# Design review: a four-helix minibinder on the acetyltransferase RimI

## The sequences and the site

The target is RimI, the bacterial enzyme that acetylates ribosomal protein S18. The binder is an 87-residue helical minibinder. Nobody has measured binding here: the structures, and the effects described for each variant, are all outputs of a computational model.

Target sequence: MVVDTEIRKIGEQELSNVVNILRVSFNTVAAEFNLTKENAATNAAFIEIHDLLEMKKKDIDMLGLYLCETQIGFVAVEETKQKTYYMEKLSILPKYRHKGYGKKLMDYVFKYVKRMGGEKVSIGIINQNYILKNWYLEYGFIEKTIKKYPHLCFEVCLMEKKV

Starting design: NDEEEEKELEKAYKNFMKNFKEYLKENGLDKKISKKDMKLLEKLIYIYMRGYFKGEKEKAKKKIKKNFPPEYDDLLEYLDEIFRRSF

Structure prediction before any mutation:
Amino acid sequence: MVVDTEIRKIGEQELSNVVNILRVSFNTVAAEFNLTKENAATNAAFIEIHDLLEMKKKDIDMLGLYLCETQIGFVAVEETKQKTYYMEKLSILPKYRHKGYGKKLMDYVFKYVKRMGGEKVSIGIINQNYILKNWYLEYGFIEKTIKKYPHLCFEVCLMEKKV
Amino acid sequence: NDEEEEKELEKAYKNFMKNFKEYLKENGLDKKISKKDMKLLEKLIYIYMRGYFKGEKEKAKKKIKKNFPPEYDDLLEYLDEIFRRSF
């Protein structure tokens, strides 16, 4: 079952569609973990277009996964320090999940980071999201630390993997 | 509407300050911060969070830089970092 997919950079005209992809994708997480604007305002389930415009202004790389002409996934990547790239907002629309698209997008991120001279990819996830954590562990990420942030109701598990 | 948004902000701010003060205690920092400085921190955080909730983050950052001593630039940078990233 080889499907015709493309991964490419997102333009400014595409951001309103990205808002919808992020909200729909992260609403499943928000429902599961009882997230709200009051306890986790920065979760992507509550994303606004001005947040994505700010990311564009900061030259954060935004990548879309397209099935034919339809965008079904998104990820953002930013070099933070010491050739480490932070990967965030990795999302696949719910009806396209469990078909290998998340892995396809993540594989692209690692190739992209390596080409850019990066050495590591880092992420942060809800610490109690054991299914997602295991998915990243099976991909080869390792747990580094658990952090609490005052604007969040959950602990964040910081993980990384060498490219 | 403005009433619902204000209620969301108030609850988020109270949650933030509770967690922030717990962080300070856990790291032994609460005893090193004067009452005056704590009030300044509270005001700075409120101004920032109000800006975030209204989609006026850059305006709030400019107001903070204009009205707070430069030693608070690190706190402002920290707030901007944590409110930019999603988990």
């Amino acid at each position: 079952m080889v499907v015709d997919t493309e991964i490419r950079k997102i333009g400014e005209q595409e951001l309103s569609n990205v808002v919808n992809i992020l909200r729909v994708s992260f609403n499943t997480v928000a429902a599961e973990f009882n997230l709200t604007k009051e306890n986790a305002a920065t979760n992507a389930a509550f994303i606004e277009i001005h947040d994505l415009l700010e990311m564009k202004k900061k030259d954060i790389d935004m990548l879309g996964l397209y099935l034919c002409e339809t965008q079904i996934g998104f990820v953002a990547v930013e070099e933070t320090k010491q050739k480490t790239y932070y990967m965030e907002k990795l999302s696949i629309l719910p009806k396209y999940r469990h078909k290998g698209y998340g892995k396809k997008l993540m594989d692209y991120v690692f190739k992209y980071v390596k080409r850019m001279g990066g050495e590591k990819v880092s992420i942060g996830i809800i610490n109690q999201n054991y299914i997602l954590k295991n998915w990243y562990l099976e991909y080869g990420f390792i747990e580094k630390t658990i952090k609490k942030y005052p604007h969040l109701c959950f602990e964040v598990c910081l993980m990384e993997k060498k490219v | 509407n403005d009433e619902e948004e204000e209620k969301e902000l108030e609850k988020a701010y109270k949650n933030f300050m509770k967690n922030f003060k717990e962080y300070l205690k856990e790291n032994g920092l609460d005893k090193k911060i004067s009452k005056k400085d704590m009030k300044l921190l509270e005001k700075l955080i409120y101004i920032y969070m109000r800006g975030y909730f209204k989609g006026e983050k850059e305006k709030a950052k400019k107001k903070i830089k204009k009205n707070f001593p430069p030693e608070y630039d690190d706190l402002l940078e920290y707030l901007d970092e944590i409110f930019r990233r999603s988990f």

The site on the target has several distinct parts. One loop offers K37 and E38, then A41, T42 and N43. A helix beside it presents H50, D51, E54 and K58, so its surface is polar and carries both charges. Strand residues E78, Y86 and E88 add more negative charge. A second loop, K148 to F154, brings Y149, P150, H151 and L152, and together with G124 and V156 it forms the most hydrophobic part of the site.

In the starting model, the binder's helix 1 runs along E38 and P150. Its helix 2 faces A41 and T42, and K57 at the start of helix 3 forms a salt bridge with the target's E54. Helix 4 lies over H151 and K58, and the C-terminal tail, R85 to F87, reaches the strands and the hydrophobic patch.

## The C-terminal tail and helix 4

The first variant is N27E/F87Y. N27, near the end of helix 1, has no steady contact with the target. F87, the last residue, packs against the target's G124, Y149, L152, F154 and V156, and its backbone hydrogen-bonds to N43. The double mutation is likely, relative to the starting design, beneficial for binding the target, and it becomes the working design. In the model, Y87 keeps the same packing but loses the backbone bond to N43, while E27 still touches nothing. Tyrosine retains the aromatic ring and adds a polar hydroxyl, which may suit this mixed surface, but the two mutations are not separated.

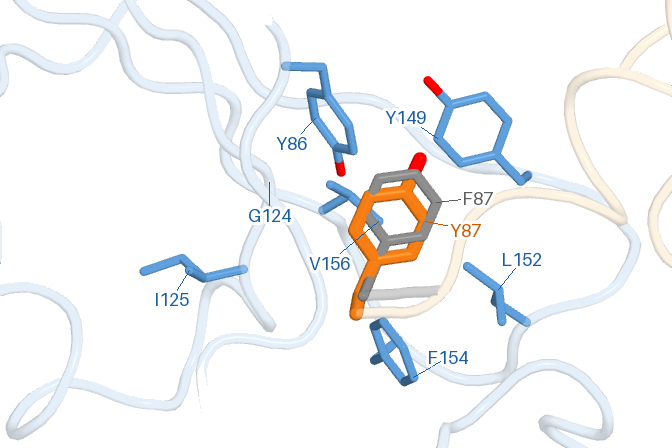
Close-up of F87Y near the target's Y86, G124, Y149, L152, F154 and V156, with the old side chain in gray, the new one in orange and the target's residues in blue. These views use one predicted model apiece and draw its polar contacts as dashes; the text follows the consensus of the predictions, so the two can differ.

Next comes D80S/I82V, on helix 4. D80 sits near the target's E54, a pairing of like charges. I82 packs on Y149, P150 and H151, and its backbone hydrogen-bonds to H151. The pair is predicted to render the binder less potent at binding the target, so the working design stays as it is. S80 has no steady contact, and V82 keeps the backbone bond but no longer packs on P150. The smaller valine probably fills the space less well, and removing the like charge at position 80 does not visibly make up for it.

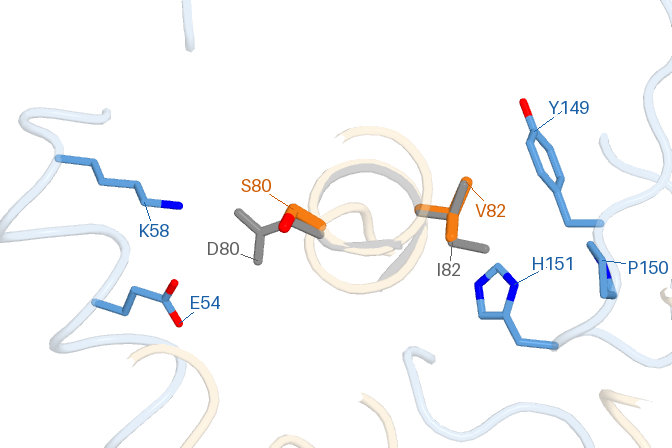
Close-up of D80S and I82V near the target's E54, K58, Y149, P150 and H151.

F83L/R84L changes the next two residues of helix 4. F83 packs on the target's T42 and H151; R84 packs on K58 and forms a salt bridge with E78. Binding after this double mutation is predicted to be much weaker, and the variant is dropped. The model no longer places the binder reliably, so there are no new contacts to read. Losing an aromatic ring and a positive charge together is a plausible cause, though the two losses cannot be told apart.

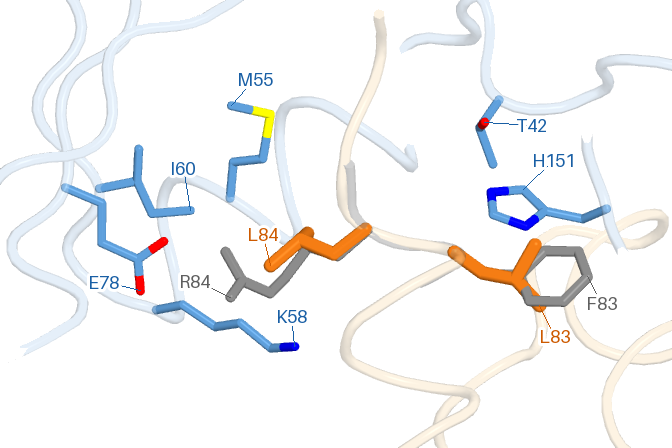
Close-up of F83L and R84L near the target's T42, K58, E78 and H151.

## The helix 2–3 turn and the surface around T42

G55K is a single mutation in the loop between helices 2 and 3, where G55 makes only light contact with the target's H50. For this variant, the predicted strength of binding shrinks sharply, and the working design is kept. The placement of the binder becomes uncertain, so the lysine's own contacts are unknown. Glycine has no side chain, and a long charged one may simply not fit in this turn.

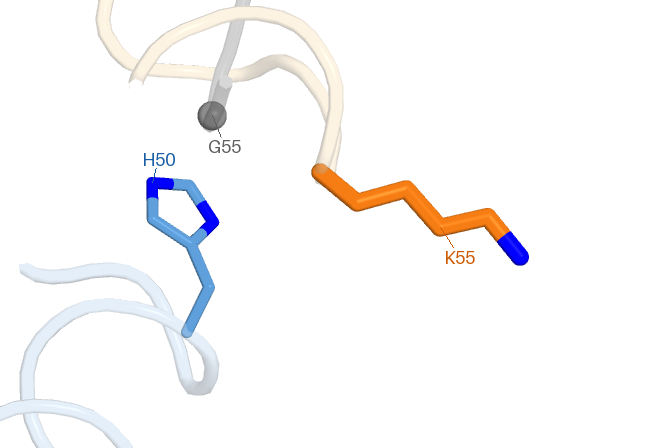
Close-up of G55K near the target's H50, with the variant laid onto the earlier design's pose.

F83Y/R84W returns to helix 4, this time with an aromatic residue at both positions. The residues replaced are again F83, against T42 and H151, and R84, against K58 and E78. With F83Y/R84W applied, binding to the target is presumably reduced by a wide margin, and the working design does not change. Once more the model cannot settle the complex. Tryptophan is bulky and cannot replace arginine's charge beside E78, which may contribute, but the hydroxyl added at position 83 could matter too.

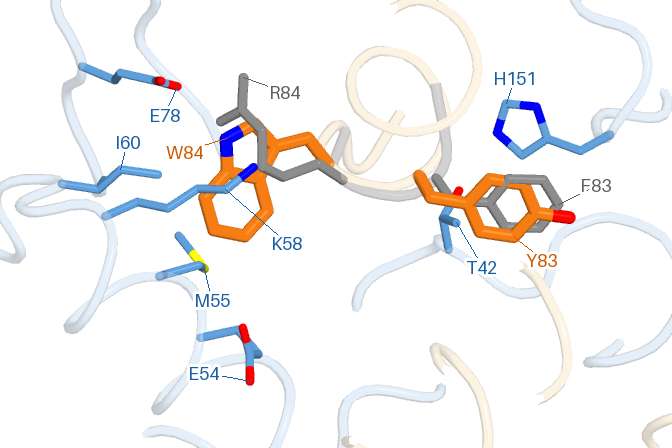
Close-up of F83Y and R84W near the target's T42, E54, K58, E78 and H151.

L41I/Y52F makes two conservative changes in helix 2. L41 has no steady contact with the target, while Y52 packs on T42. The pair is likely, relative to the working design, strongly detrimental to binding the target, and it is not carried forward. No trustworthy placement emerges. The contacts do not explain so large a predicted effect from such small changes; Y52F removes only a hydroxyl, and L41I may act within the binder itself.

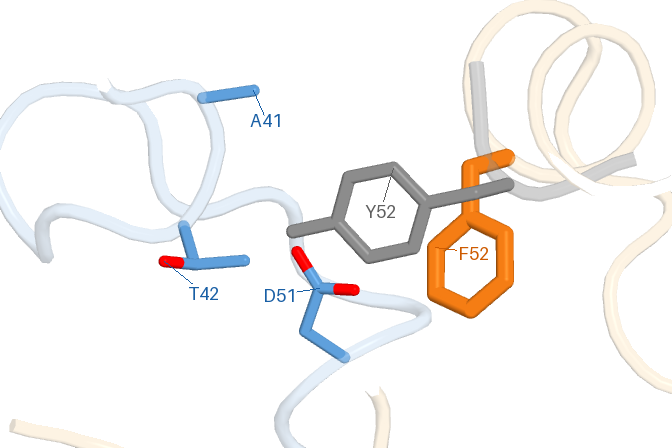
Close-up of Y52F near the target's A41, T42 and D51, with the variant laid onto the earlier design's pose.

## Helix 1 along the K148–H151 loop

F20Q/Y87M touches both ends of the hydrophobic contact. F20, on helix 1, packs on the target's P150, and Y87 packs on G124, Y149, L152, F154 and V156. The double mutation is predicted to render the binder far less potent at binding the target, so the working design stands. Q20 now only grazes P150. M87 regains a backbone bond to N43 but gives up Y149, and nearby R85 loses its salt bridge with E78. Both mutations replace an aromatic residue, and that shared loss is the likeliest reason.

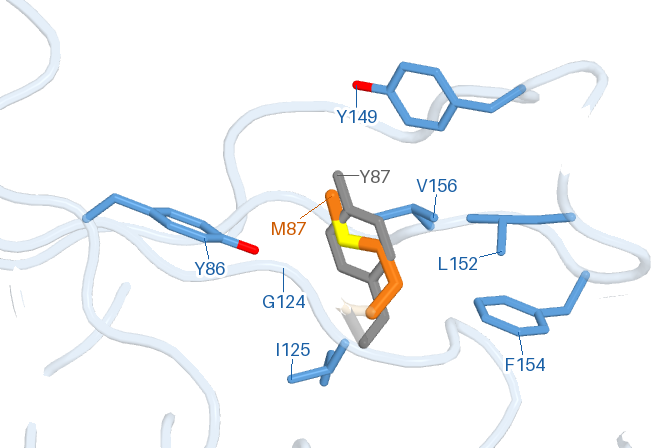
Close-up of Y87M near the target's Y86, G124, Y149, L152, F154 and V156.

Y23L is another single mutation, one helical turn further along from F20. Y23 has no steady contact with the target, although K148, Y149 and P150 are close by. Binding after Y23L is predicted to be stronger, and L23 joins the working design. The leucine packs on all three of those residues, and the neighboring E26 gains a salt bridge with K148. A compact greasy side chain seems to suit this stretch better than the larger tyrosine, and here no second mutation clouds the reading.

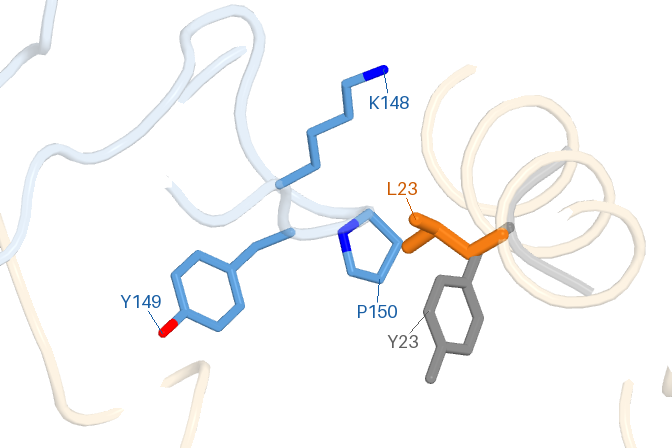
Close-up of Y23L near the target's K148, Y149 and P150.

L23E/R84D puts acidic residues at two contact positions. L23 packs on K148, Y149 and P150; R84 packs on K58, despite their like charges, and bridges to E78. For this variant, the predicted strength of binding falls steeply, and the working design is retained. The model gives no dependable arrangement. Aspartate at position 84 would place negative charge near E78, and glutamate at position 23 gives up a hydrophobic contact; either could be responsible.

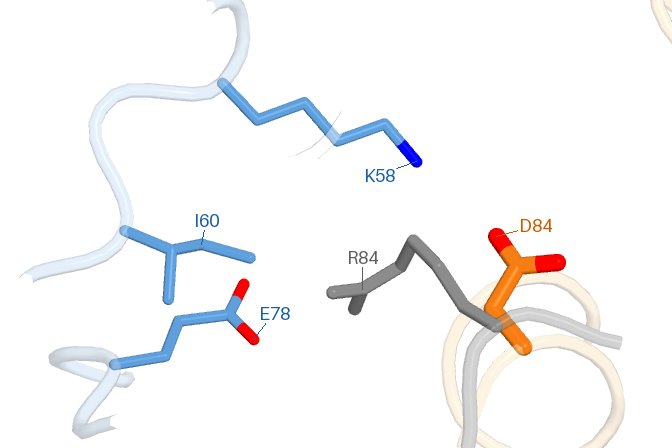
Close-up of R84D near the target's K58, I60 and E78.

F16S/F20Y alters two aromatic residues on the same face of helix 1. F16 packs on the target's P150 and H151, and F20 on P150. With both mutations applied, binding to the target is presumably much reduced, and neither is kept. S16 loses its contact altogether, while Y20 still packs on P150. New salt bridges appear, from E26 and E27 to K147 and from K61 to E54, but E8 and K11 lose their packing near E38. Losing the ring at position 16 is the clearest deficit, and the extra charge pairs do not appear to offset it.

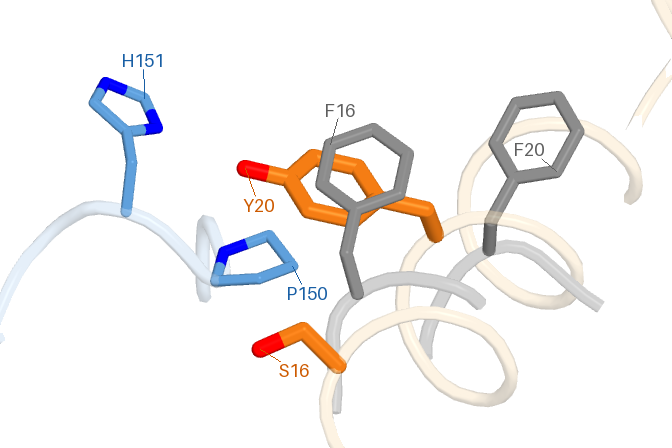
Close-up of F16S and F20Y near the target's P150 and H151, with the old binder laid onto the new pose.

## The hydrophobic patch and its surroundings

F53I/Y87F pairs a helix 2 mutation with a return to phenylalanine at the tail. F53 packs on the target's K37 and A41, and Y87 on G124, L152, F154 and V156. The double mutation is likely, relative to the working design, highly detrimental to binding the target, so both residues revert. I53 has no steady contact. F87 recovers the backbone bond to N43 and packs on Y149 as well, so its contacts look fuller, not poorer. The lost aromatic contact at position 53 is therefore the more visible cause, though the tail cannot be excluded.

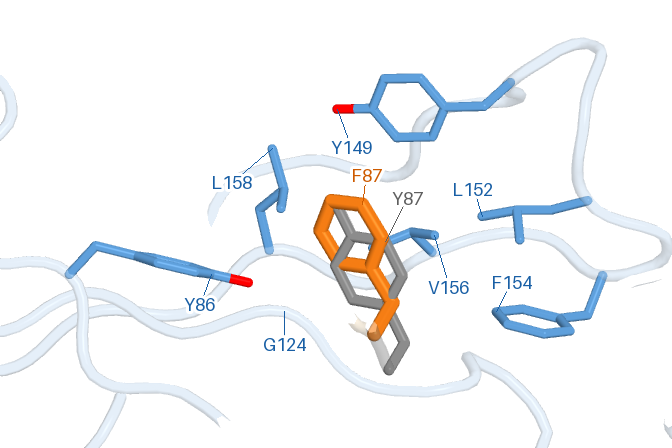
Close-up of Y87F near the target's Y86, G124, Y149, L152, F154 and V156.

A12D/R85G affects opposite ends of the binder. A12 packs on the target's E38. R85 forms salt bridges with E78 and E88, packs on Y86, and uses its backbone to bond to T42. The pair is predicted to render the binder much less potent at binding the target, and the working design is unchanged. No reliable complex results. Both mutations look unfavorable on charge: aspartate faces a like-charged E38, and glycine leaves E78 and E88 without their positive partner.

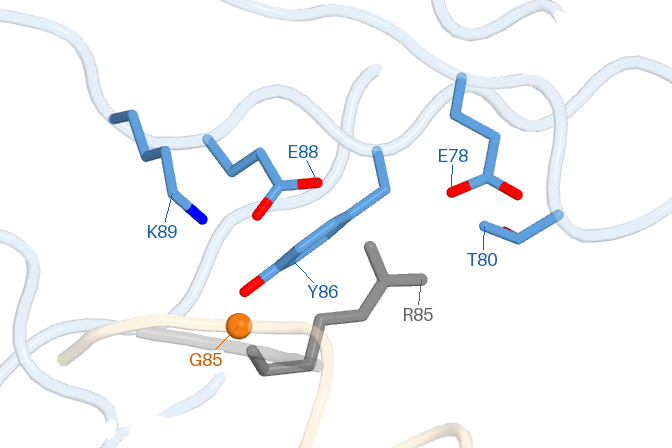
Close-up of R85G near the target's E78, T80, Y86, E88 and K89.

L23I/F83I swaps in isoleucine twice. L23 packs on K148, Y149 and P150, and F83 on T42 and H151. Binding after this double mutation is predicted to be far weaker, so leucine and phenylalanine stay. I23 keeps all three of its contacts, whereas I83 loses T42. Elsewhere, E8 lets go of K37 and Y78 of P150. The change at position 83, where an aromatic ring is lost, looks the more likely source, but the pair is not resolved.

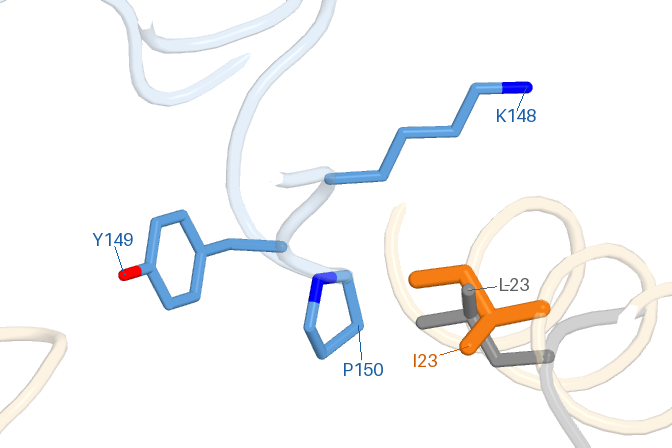
Close-up of L23I near the target's K148, Y149 and P150.

Y52T/F83N removes two aromatic residues that face T42. Y52 lies lightly against A41, T42 and D51, and F83 packs on T42 and H151. For this variant, the predicted strength of binding shrinks greatly, and the working design is held. The model loses confidence in how the partners meet. Small polar side chains probably cannot replace the aromatic surface here, though the share of each mutation is unknown.

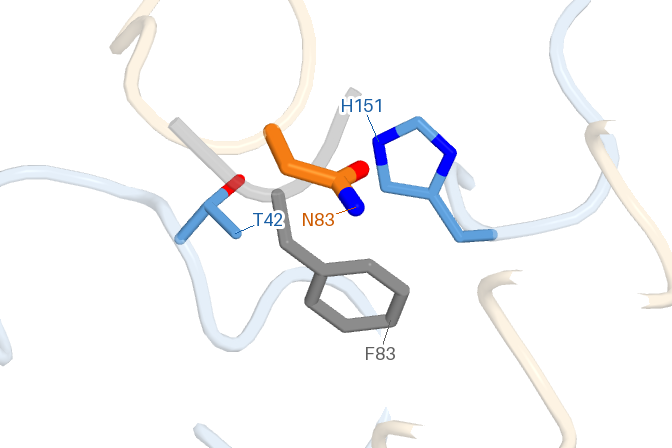
Close-up of F83N near the target's T42 and H151.

## Position 8, position 84 and the tail

E8S is a single mutation near the start of helix 1, where E8 packs on the target's K37 and E38. With E8S applied, binding to the target is presumably maintained at about the same level, and the working design keeps its glutamate. S8 still packs on E38 and adds a hydrogen bond to it, but loses K37. Trading a like charge near E38 for a small polar group seems to cost about as much as it gains.

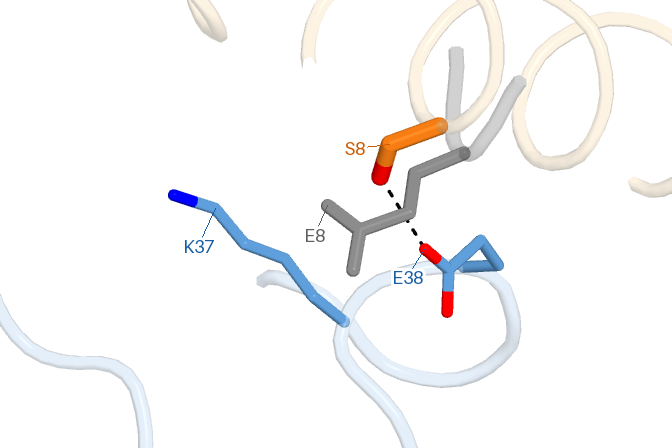
Close-up of E8S near the target's K37 and E38.

R84Q/Y87M combines a neutral residue on helix 4 with methionine at the tail. R84 sits by K58 and bridges to E78; Y87 packs on G124, L152, F154 and V156. The pair is likely, relative to the working design, severely detrimental to binding the target, and is set aside. Q84 hydrogen-bonds to both K58 and E78, and M87 keeps its packing while adding a backbone bond to N43. Since these contacts look sound, the result is not well explained; the loss of the aromatic ring at position 87 is one candidate.

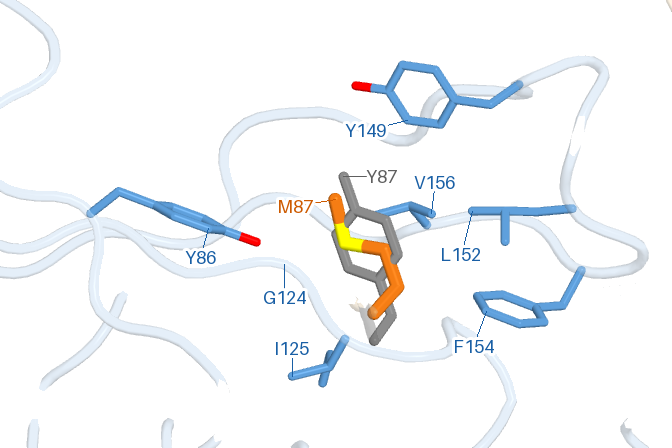
Close-up of Y87M near the target's Y86, G124, Y149, L152, F154 and V156.

E8T/R84S puts small hydroxyl-bearing residues at both positions. E8 packs on K37 and E38; R84 packs on K58, again as a like charge, and bridges to E78. The double mutation is predicted to render the binder more potent at binding the target, and both residues enter the working design. T8 keeps the packing on K37 and E38 and adds a hydrogen bond to E38. S84 only skims K58 and E88, so the bridge to E78 is gone. Relief of the like charges facing E38 and K58 may outweigh that loss, but neither mutation has been tested alone.

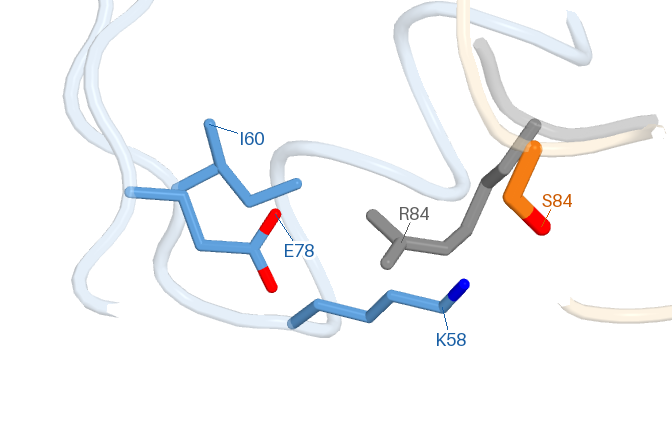
Close-up of R84S near the target's K58, I60 and E78.

F16V/Y87R changes helix 1 and the tail together. F16 packs on P150 and H151. Y87 packs on G124, Y149, L152, F154 and V156, and its backbone now bonds to N43. Binding after F16V/Y87R is predicted to be weaker, and neither mutation is adopted. V16 still reaches P150 and H151. R87 hydrogen-bonds to Y86 but loses G124 and the bond to N43. A charged side chain is probably a poor match for this hydrophobic patch, and the smaller valine may also contribute.

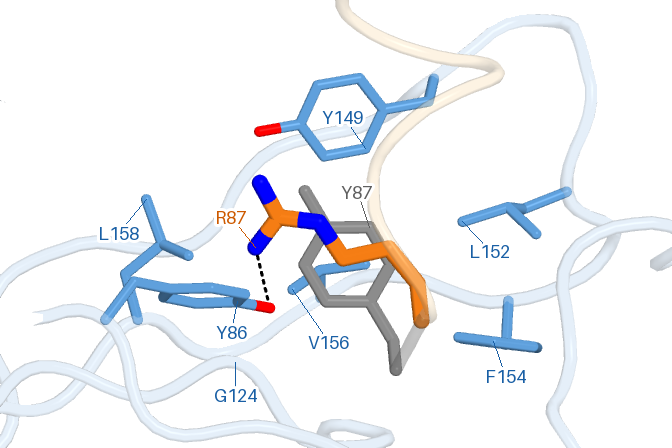
Close-up of Y87R near the target's Y86, G124, Y149, L152, F154 and V156.

## The final design

The best design overall is the working design that carries E8T, Y23L, N27E, R84S and F87Y. Its binding is predicted to be far stronger than that of the starting design, and the model places it with confidence.

Final design: NDEEEEKTLEKAYKNFMKNFKELLKEEGLDKKISKKDMKLLEKLIYIYMRGYFKGEKEKAKKKIKKNFPPEYDDLLEYLDEIFSRSY

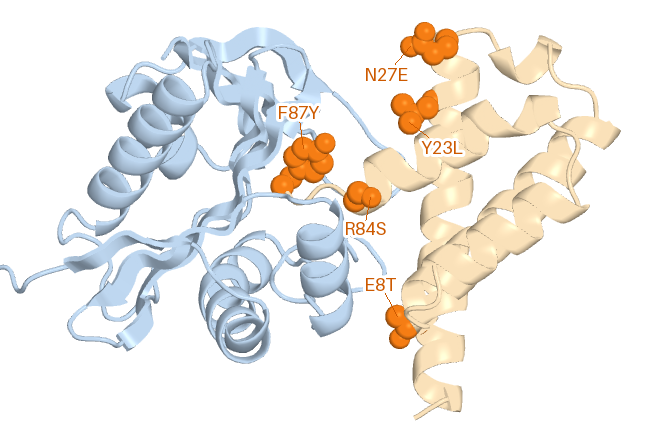
The whole final complex, with the target in pale blue, the binder in pale orange and the side chains that differ from the start as orange spheres.

## What this site wants from a binder

The predictions favor a broad hydrophobic contact with the target's 148–156 region. At the tail, position 87 does best as tyrosine. Methionine, arginine and a return to phenylalanine all accompany weaker predicted binding, though always alongside a second mutation. On helix 1, positions 16 and 20 are best left as phenylalanine, with the same caution. Position 23 wants leucine, the best-supported choice because Y23L was tested alone. Isoleucine and glutamate there appear only in poorer pairs.

Around T42 and H151, aromatic side chains are favored. F83 has no successful replacement among leucine, tyrosine, isoleucine and asparagine, although each came with a partner. F53 and Y52 are also safest unchanged, and I82 is preferable to valine on the evidence of one pair.

Charge needs local matching. R85 should stay positive opposite E78 and E88, and A12 should stay small and uncharged beside E38. Near E38 and K58, small hydroxyl residues at positions 8 and 84 are favored as a pair. Serine at position 8 alone is neutral, and position 84 does poorly in pairs that make it leucine, tryptophan, aspartate or glutamine. G55 should remain glycine, since lysine there is predicted to be costly by itself.

N15 and N19, whose side chains hydrogen-bond to the backbone of E38 and P150, were never varied. They are reasonable to keep, but their importance is untested.